# Mutating a nanobody against a Nesterenkonia excisionase family protein

The target is an excisionase family DNA binding protein from Nesterenkonia.

Target sequence: MNDPRLIDDLLEGFPDLATPQEVGDLLRVGIVTINKWMRSGHIPSIRAGLRVNRIPKKELREFLLNADEMKDPDAEARDEKEGSGSDE

Starting nanobody, numbered sequentially along the chain: EVQLVESGGGLVQAGGSLRLFCAASGFTFSTYNMAWLRQAPGKRREWVALIDKEGKTRYAKSVKDRFTISRDNAKNTVSLQMNSLKPEDTAIYFCAKFDAKPSGLSFSWGQGTQVTVSS

The two are predicted to dock like this:
Amino acid sequence: MNDPRLIDDLLEGFPDLATPQEVGDLLRVGIVTINKWMRSGHIPSIRAGLRVNRIPKKELREFLLNADEMKDPDAEARDEKEGSGSDE
Amino acid sequence: EVQLVESGGGLVQAGGSLRLFCAASGFTFSTYNMAWLRQAPGKRREWVALIDKEGKTRYAKSVKDRFTISRDNAKNTVSLQMNSLKPEDTAIYFCAKFDAKPSGLSFSWGQGTQVTVSS
Repeated sequence: MNDPRLIDDLLEGFPDLATPQEVGDLLRVGIVTINKWMRSGHIPSIRAGLRVNRIPKKELREFLLNADEMKDPDAEARDEKEGSGSDE
Repeated sequence: EVQLVESGGGLVQAGGSLRLFCAASGFTFSTYNMAWLRQAPGKRREWVALIDKEGKTRYAKSVKDRFTISRDNAKNTVSLQMNSLKPEDTAIYFCAKFDAKPSGLSFSWGQGTQVTVSS
């Protein structure tokens, strides 16, 4: 689990209810991928209106506190192709 | 293996400037977001600056408008230009890569370079 104070510093000034684009910009992940993660439940979101989704800062904080396993950069590039874990 | 090597640290008087460098290897640098972290004596490591793979930047409030992060994908380097330095900026500075995955956020960082700002 990541250091809570590091994550809180990263989120300083971040909106309490962020758009998917704002979260993608923070994490340096494209909007298509953020939407995919929202649809699959990896990042919790709430419906703030018709066709309007928001990511609560509290839920984003919990996501960022989770540490991912470090991977070989070449394996990382391969993983980006599918998001479903298919092998080449 | 991932290697991040920081350099350029040193002793500088308050109000002065310093430029840090990070040499990266062992991963496809151009596809990764990069950051600078720092750790002052007796303090926890804190986030300083972030640059994404497309060159967009973000800064911690305490360093905004004084520090500039940049990257050179041809040389696999990240730089931190530090201007108007204050004694509070004294810390070990770490170059880091981070990754956001469906399962969370991961950081890797180097051994760091010492920056000391005298009053």

All structures and binding outcomes here are predictions from modeled complexes, not measurements.

## Step 1: Lys101Pro

Lys101Pro, in the binder's CDR3 loop, decreases predicted affinity, so the start remains the incumbent, the best design so far. Proline removes a positive charge and restricts the backbone, but neither version docks reliably enough for contacts to explain the loss.

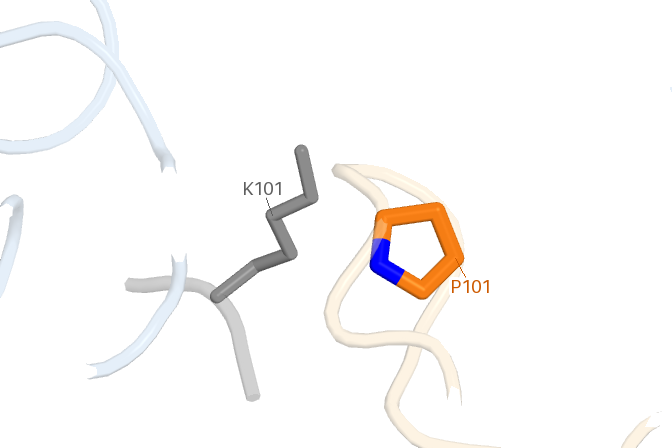
Lys101Pro with no target residue in range; close-ups show old side chains in gray, new ones in orange and target residues in blue. These views use one predicted model apiece and draw its polar contacts as dashes; the discussion ignores those that don't recur across predictions.

## Step 2: Lys101Ser/Ser103Tyr

The CDR3 pair Lys101Ser/Ser103Tyr scores below the incumbent. It trades a long cation for a small hydroxyl group and adds a ring nearby. The binder's placement stays uncertain, leaving the cause open.

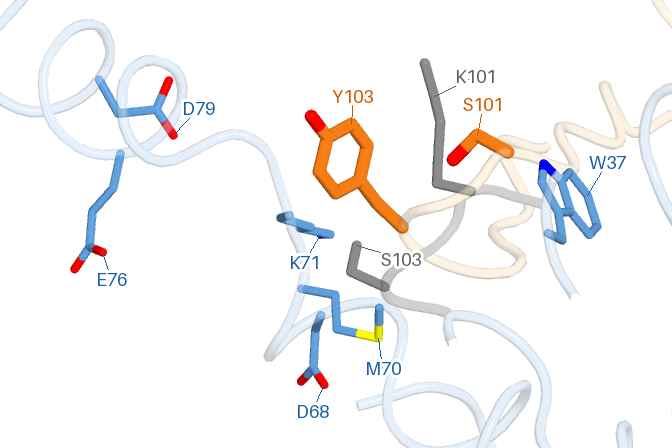
Lys101Ser/Ser103Tyr with target residues including Trp37, Asp68 and Met70.

## Step 3: Ser106Lys

Ser106Lys leaves predicted affinity essentially unchanged and is not kept. An extra positive charge in CDR3 brings the model no closer to a definite binding mode.

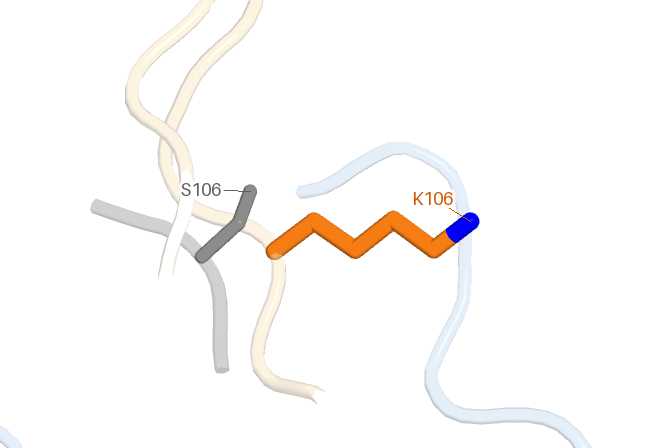
Ser106Lys in overlay, with no target residue near enough to draw.

## Step 4: Asn33Tyr/Lys56Tyr

Asn33Tyr/Lys56Tyr, in CDR1 and CDR2 respectively, gives a predicted loss. Tyrosines often provide broad contact surfaces in antibodies, but these two produce no dependable complex to interpret.

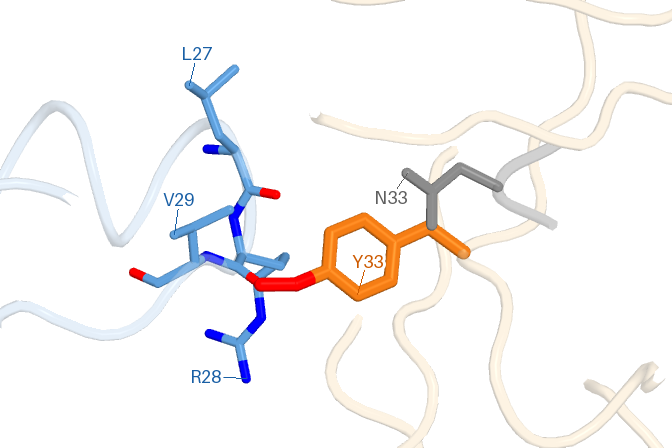
Asn33Tyr beside target Leu27, Arg28 and Val29.

## Step 5: Ser103Tyr/Gly104Asp

Ser103Tyr/Gly104Asp is inferior by the score. CDR3 gains bulk and a negative charge while losing a flexible glycine; with docking unresolved, any of these could be responsible.

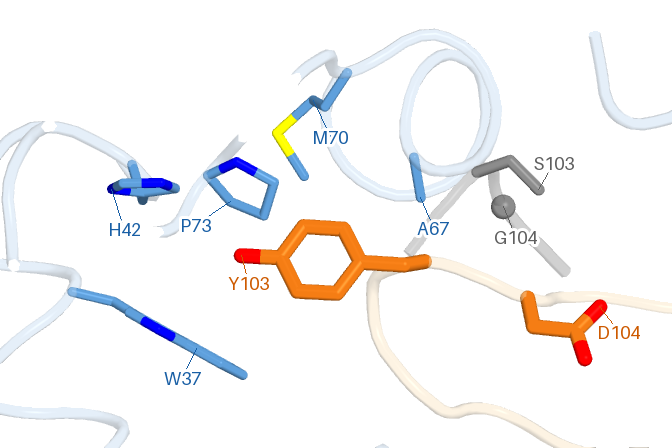
Ser103Tyr/Gly104Asp overlaid near target Trp37, His42 and Met70.

## Step 6: Tyr32Asn/Asp52Thr/Asp99Phe

Predicted affinity decreases with Tyr32Asn/Asp52Thr/Asp99Phe, one mutation in each CDR. Two acidic groups disappear, CDR1 loses a ring and CDR3 gains one. No trustworthy contacts separate their effects.

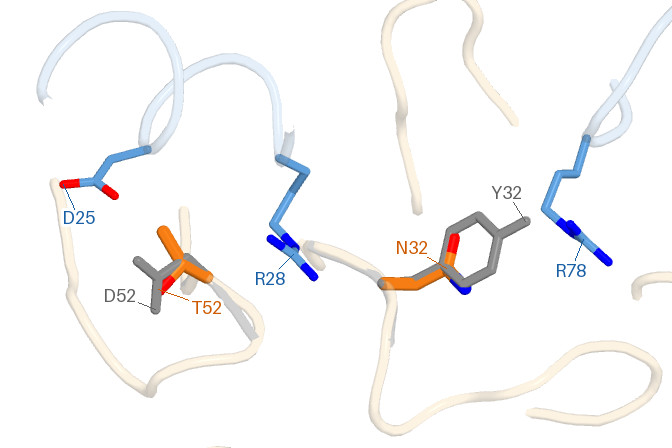
Tyr32Asn and Asp52Thr overlaid near target Asp25, Arg28 and Arg78.

## Step 7: Asn33Phe/Pro102Glu/Ser103Ala

Asn33Phe/Pro102Glu/Ser103Ala scores below the incumbent. CDR1 becomes more hydrophobic, while CDR3 loses a hydroxyl and swaps a rigid proline for an acid. How either loop meets the target remains unclear.

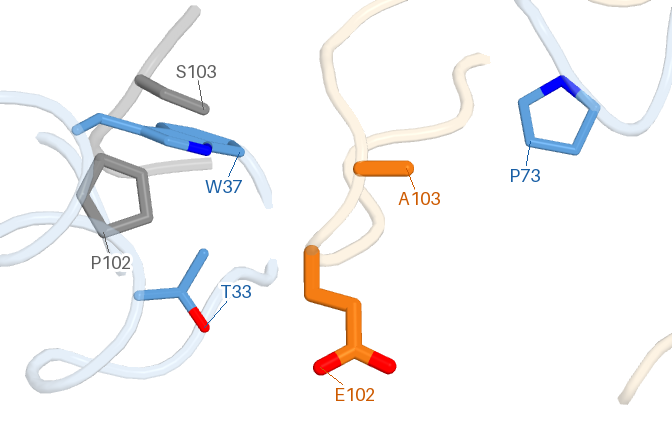
Pro102Glu and Ser103Ala overlaid near target Thr33, Trp37 and Pro73.

## Step 8: Tyr32Arg/Lys101Arg/Leu105Phe

A predicted loss follows Tyr32Arg/Lys101Arg/Leu105Phe, spread across CDR1 and CDR3. Arginines could in principle pair with the target's many acidic residues, but the model settles on no convincing arrangement.

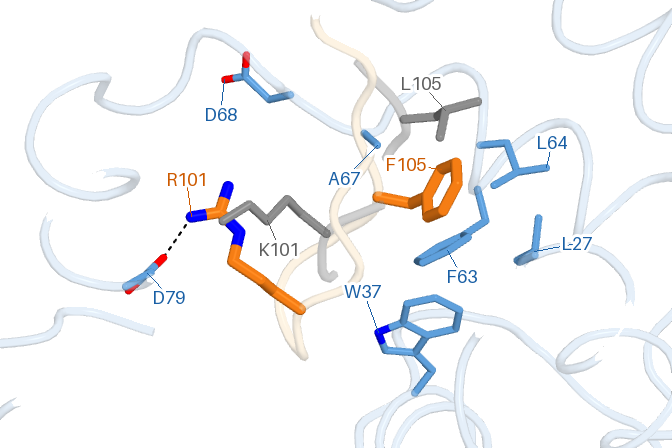
Lys101Arg and Leu105Phe with target residues including Trp37, Phe63 and Asp68.

## Step 9: Leu50Tyr/Ala100Asn

Leu50Tyr/Ala100Asn is inferior to the incumbent by the score. Both side chains, in CDR2 and CDR3, become larger and more polar, though the complex is too uncertain to show whether that matters.

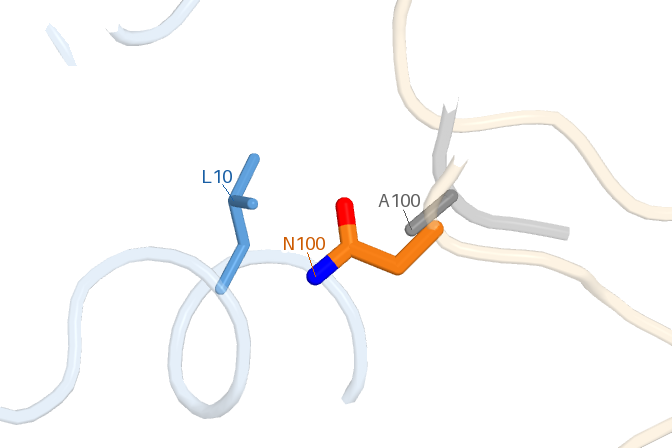
Ala100Asn overlaid near target Leu10.

## Step 10: Lys97Val/Ser103Glu

Lys97Val/Ser103Glu decreases predicted affinity, and the start is still the incumbent. Both mutations make CDR3 more negative, but there is no reliable interface to connect that to the result.

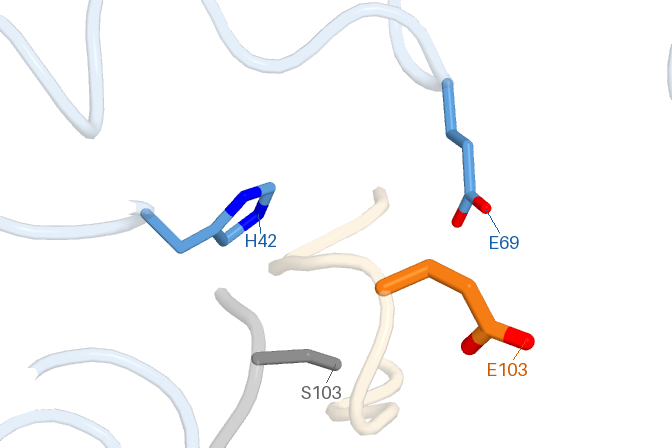
Ser103Glu overlaid near target His42 and Glu69.

## Step 11: Phe107Leu

Phe107Leu, in CDR3, brings a large predicted gain and becomes the incumbent. The nanobody now takes up a well-defined position on the target.

Leu107 itself only grazes target Asn2 and Leu6, so its own contacts hardly account for the size of the gain. Leucine stays hydrophobic but is smaller and more flexible than phenylalanine. A reasonable inference is that the ring obstructs a loop shape or an approach that the rest of the interface needs.

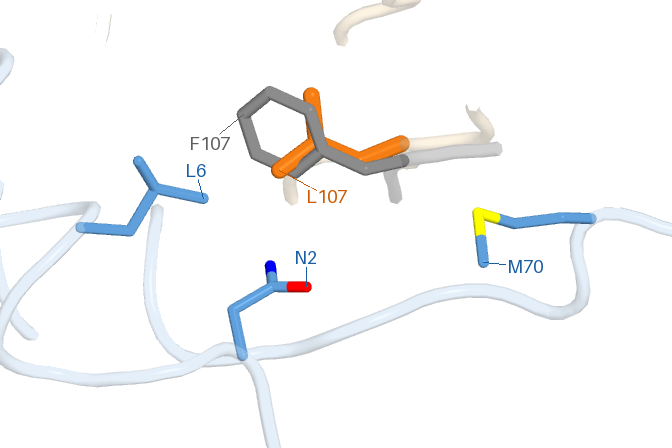
Phe107Leu with target Asn2, Leu6 and Met70.

## Step 12: Asp52Glu

Predicted affinity decreases sharply with Asp52Glu, in CDR2. In the incumbent, Asp52 rests against Arg28, in a target loop, and forms a salt bridge with it. With Glu52, the well-defined binding mode disappears.

The charge is the same and the side chain is just one methylene longer. This suggests that the pairing depends on reach and geometry as well as on opposite charges.

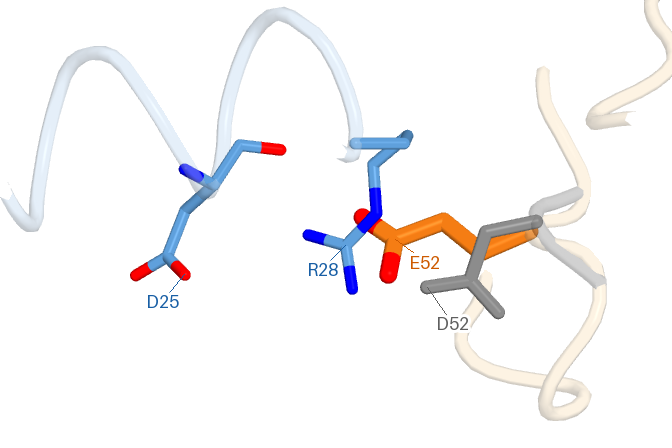
Asp52Glu overlaid on the incumbent's pose, with target Asp25 and Arg28.

## Step 13: Phe98Leu/Gly104Arg/Leu107Lys

The CDR3 triple Phe98Leu/Gly104Arg/Leu107Lys scores far below the incumbent. Beforehand, binder Phe98 lies against target Arg28, Gly104 brushes target Phe63 and Asn66, and Leu107 skims target Asn2 and Leu6. Afterward, the binder cannot be placed reliably.

Two long cations may fit poorly beside these partly hydrophobic surfaces, or the missing ring may matter. The step cannot distinguish these explanations.

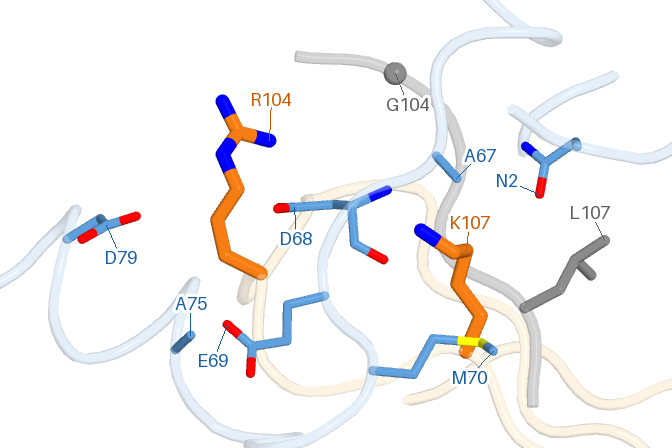
Gly104Arg and Leu107Lys overlaid near target residues including Asn2, Asp68 and Glu69.

## Step 14: Tyr32Asp/Asp99Lys

Predicted affinity increases with Tyr32Asp/Asp99Lys, and both mutations join Leu107 in the incumbent. In CDR1, the binder gives up a hydrogen bond from Tyr32 to the backbone of target Pro73. In CDR3, it sheds Asp99, whose negative charge sits near target Glu76.

Neither new residue holds a steady contact, although binder Leu50 now presses against target Arg28. Relief of charge repulsion plausibly outweighs the lost hydrogen bond, but neither mutation is tested alone.

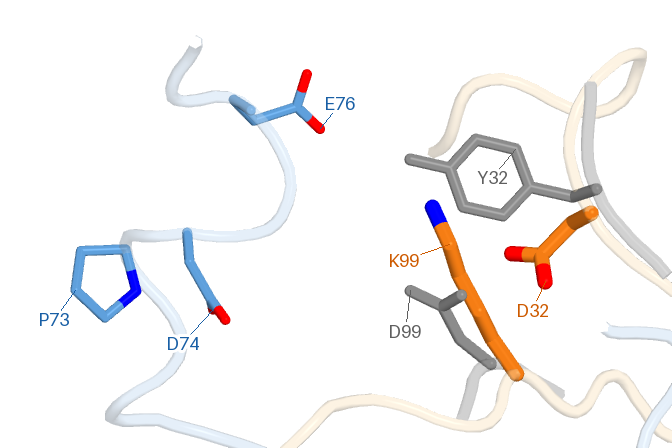
Tyr32Asp/Asp99Lys with target Pro73, Asp74 and Glu76.

## Step 15: Asn33Thr/Arg58Gln/Leu107Ile

Asn33Thr/Arg58Gln/Leu107Ile produces a large predicted loss. In CDR1, Asn33 lightly touches target Leu27 and Arg28, whereas threonine reaches only Arg28. In CDR2, Gln58 grazes that arginine and removes a positive charge from beside it. In CDR3, Ile107 sits more firmly on target Asn2 but loses touch with Leu6.

Elsewhere, binder Glu46 is no longer close to target Asp9, and binder Phe98 stops packing against Arg28. Losing two like-charge pairs would normally help, so altered packing may be the cost, though the contacts do not clearly explain its size.

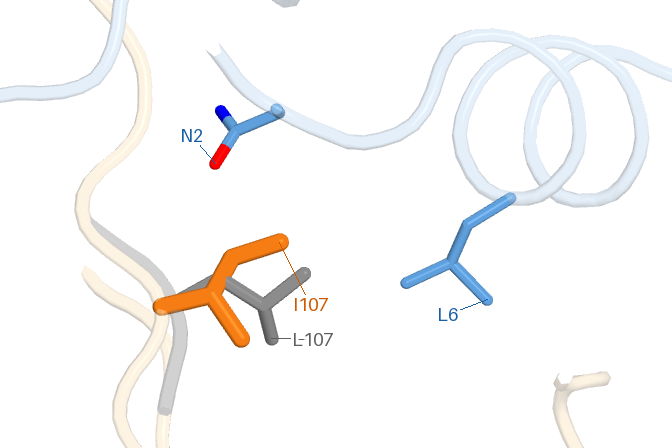
Leu107Ile with target Asn2 and Leu6.

## Step 16: Ser103Gly/Leu105Phe

Ser103Gly/Leu105Phe, in CDR3, is inferior by the score. Ser103's hydrogen bond to target Asp68 gives way to one from the glycine backbone to target Asn66. Phe105 keeps leucine's backbone hydrogen bonds to target Asn2 and Asn66 and its packing against Leu64, and also reaches target Ile7.

Binder Arg58 gains a hydrogen bond to the backbone of target Leu10, and binder Ala100 meets target Phe63. However, binder Arg45 and Leu50 lose their packing against target Leu6 and Arg28, respectively. The new contacts may not repay those losses or glycine's added flexibility.

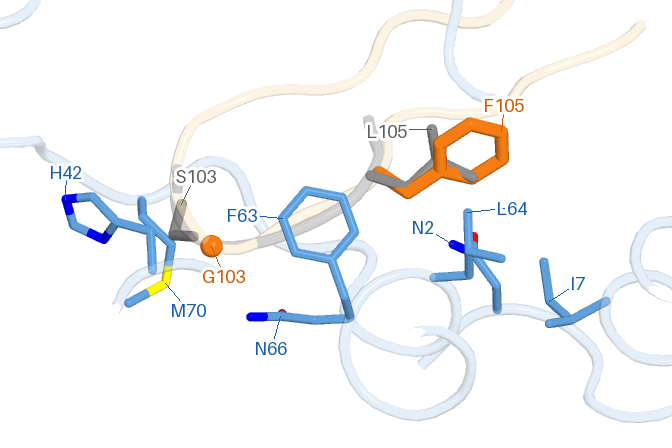
Ser103Gly/Leu105Phe with target residues including Asn2, Ile7, Leu64 and Asn66.

## Step 17: Lys101Ser/Pro102Gly

Lys101Ser/Pro102Gly decreases predicted affinity. Lysine and serine at this CDR3 position make similarly faint contact with target Trp37, Phe63 and Asp68. The clearer difference is next door: Pro102 nestles against target Trp37 and His42, while glycine only brushes them and Phe63. Binder Leu50 also loses its packing against target Arg28.

Proline offers a nonpolar face to aromatic rings and stiffens a loop. Losing both properties is a plausible cause, although the lysine's removal may contribute.

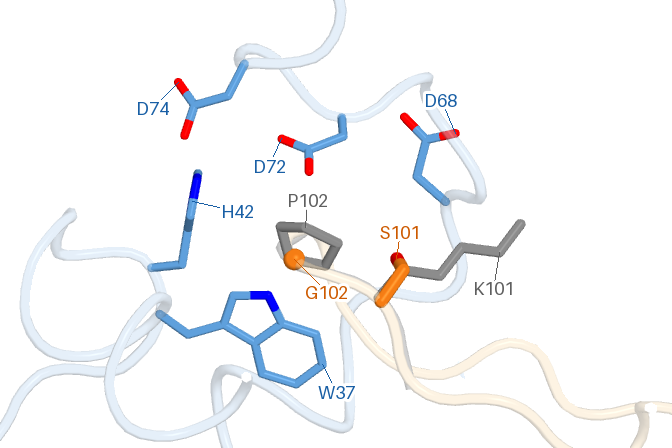
Lys101Ser/Pro102Gly with target residues including Trp37, His42 and Asp68.

## Step 18: Asp32Tyr/Lys56Asp/Ser106Ala

Asp32Tyr/Lys56Asp/Ser106Ala scores above the incumbent and replaces it. The restored CDR1 tyrosine has no stable target contact, and Ala106 in CDR3 grazes target Asp68 just as serine does. In CDR2, Lys56 lies against target Arg28, bringing two positive charges together; Asp56 touches it only lightly and carries the opposite charge.

In the framework, Arg44 gains a salt bridge with target Asp9, while Arg45 stops packing against target Leu6. Binder Phe98 likewise loses its packing against Arg28. Better electrostatics around Arg28 is a reasonable reading, but the predicted gain belongs to the three mutations together.

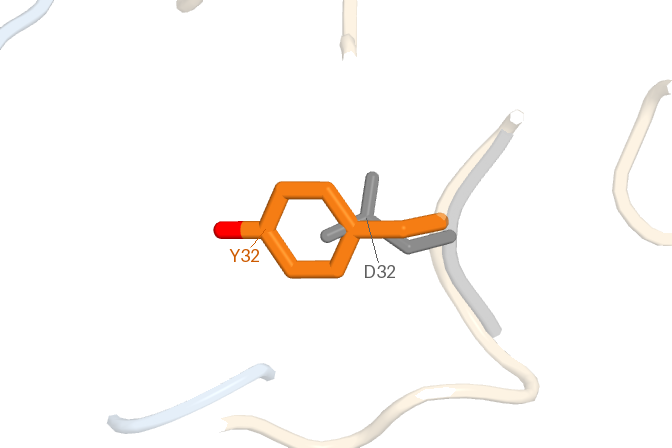
Asp32Tyr in overlay, with no target residue near enough to draw.

## Step 19: Leu107His

Leu107His causes a large predicted loss and is not kept. Leucine's light contacts with target Asn2 and Leu6 give way to a complex with no dependable orientation. Histidine and phenylalanine differ in polarity, yet both fare poorly at this CDR3 position, suggesting that a flat, rigid ring is hard to accommodate.

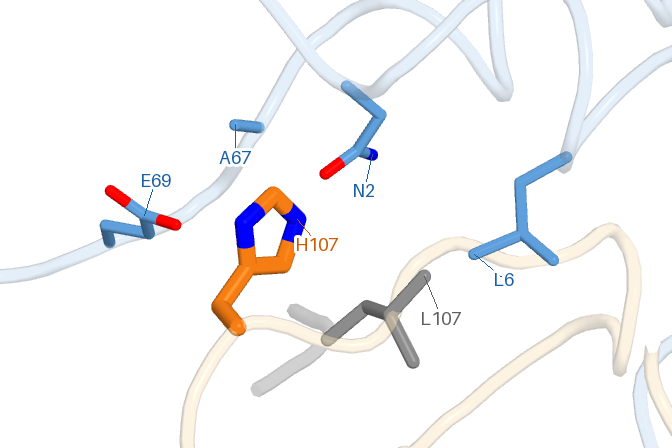
Leu107His overlaid on the incumbent's pose, with target Asn2, Leu6, Ala67 and Glu69.

## The resulting design

The best design is the one from step 18, which scores far above the start and has a confidently modeled interface. It carries Lys56Asp/Asp99Lys/Ser106Ala/Phe107Leu, with position 32 back at its original tyrosine.

Final sequence: EVQLVESGGGLVQAGGSLRLFCAASGFTFSTYNMAWLRQAPGKRREWVALIDKEGDTRYAKSVKDRFTISRDNAKNTVSLQMNSLKPEDTAIYFCAKFKAKPSGLALSWGQGTQVTVSS

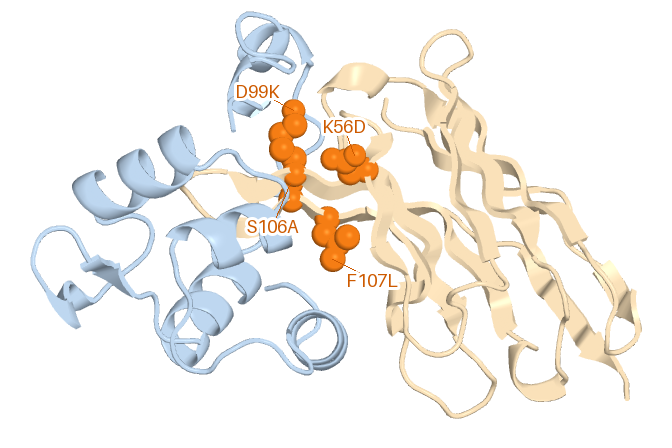
The whole final complex, with the target in pale blue, the binder in pale orange and side chains that differ from the start as orange spheres.

## What this target wants from a binder

The predictions favor a binder that covers three areas. On the target's N-terminal helix, framework residues Leu37, Trp47 and Trp109 provide hydrophobic packing around target Leu6. Trp47 also hydrogen-bonds to the helix, and binder Arg44 pairs with target Asp9.

Around target Arg28, they favor short acidic side chains. Binder Asp52 makes the salt bridge, Asn33 adds packing, and Asp56 is part of a predicted gain. Not every like-charge pair has to go: binder Arg58 remains near Arg28, and binder Glu46 near target Asp9.

In CDR3, they favor compact nonpolar residues: Ala100 against target Leu27 and Trp37, Pro102 against target Trp37 and His42, and Leu105 against target Leu64, with its backbone bonded to Asn2 and Asn66. Binder Lys101 adds a salt bridge to target Asp68. Leucine at binder position 107 is strongly preferred despite its slight contact.

The clearest things to avoid in the binder, each supported by single mutations, are phenylalanine or histidine at 107 and glutamate at 52. Combined mutations argue more tentatively against an acid at 99, lysine at 56, and glycine at 102 or 103.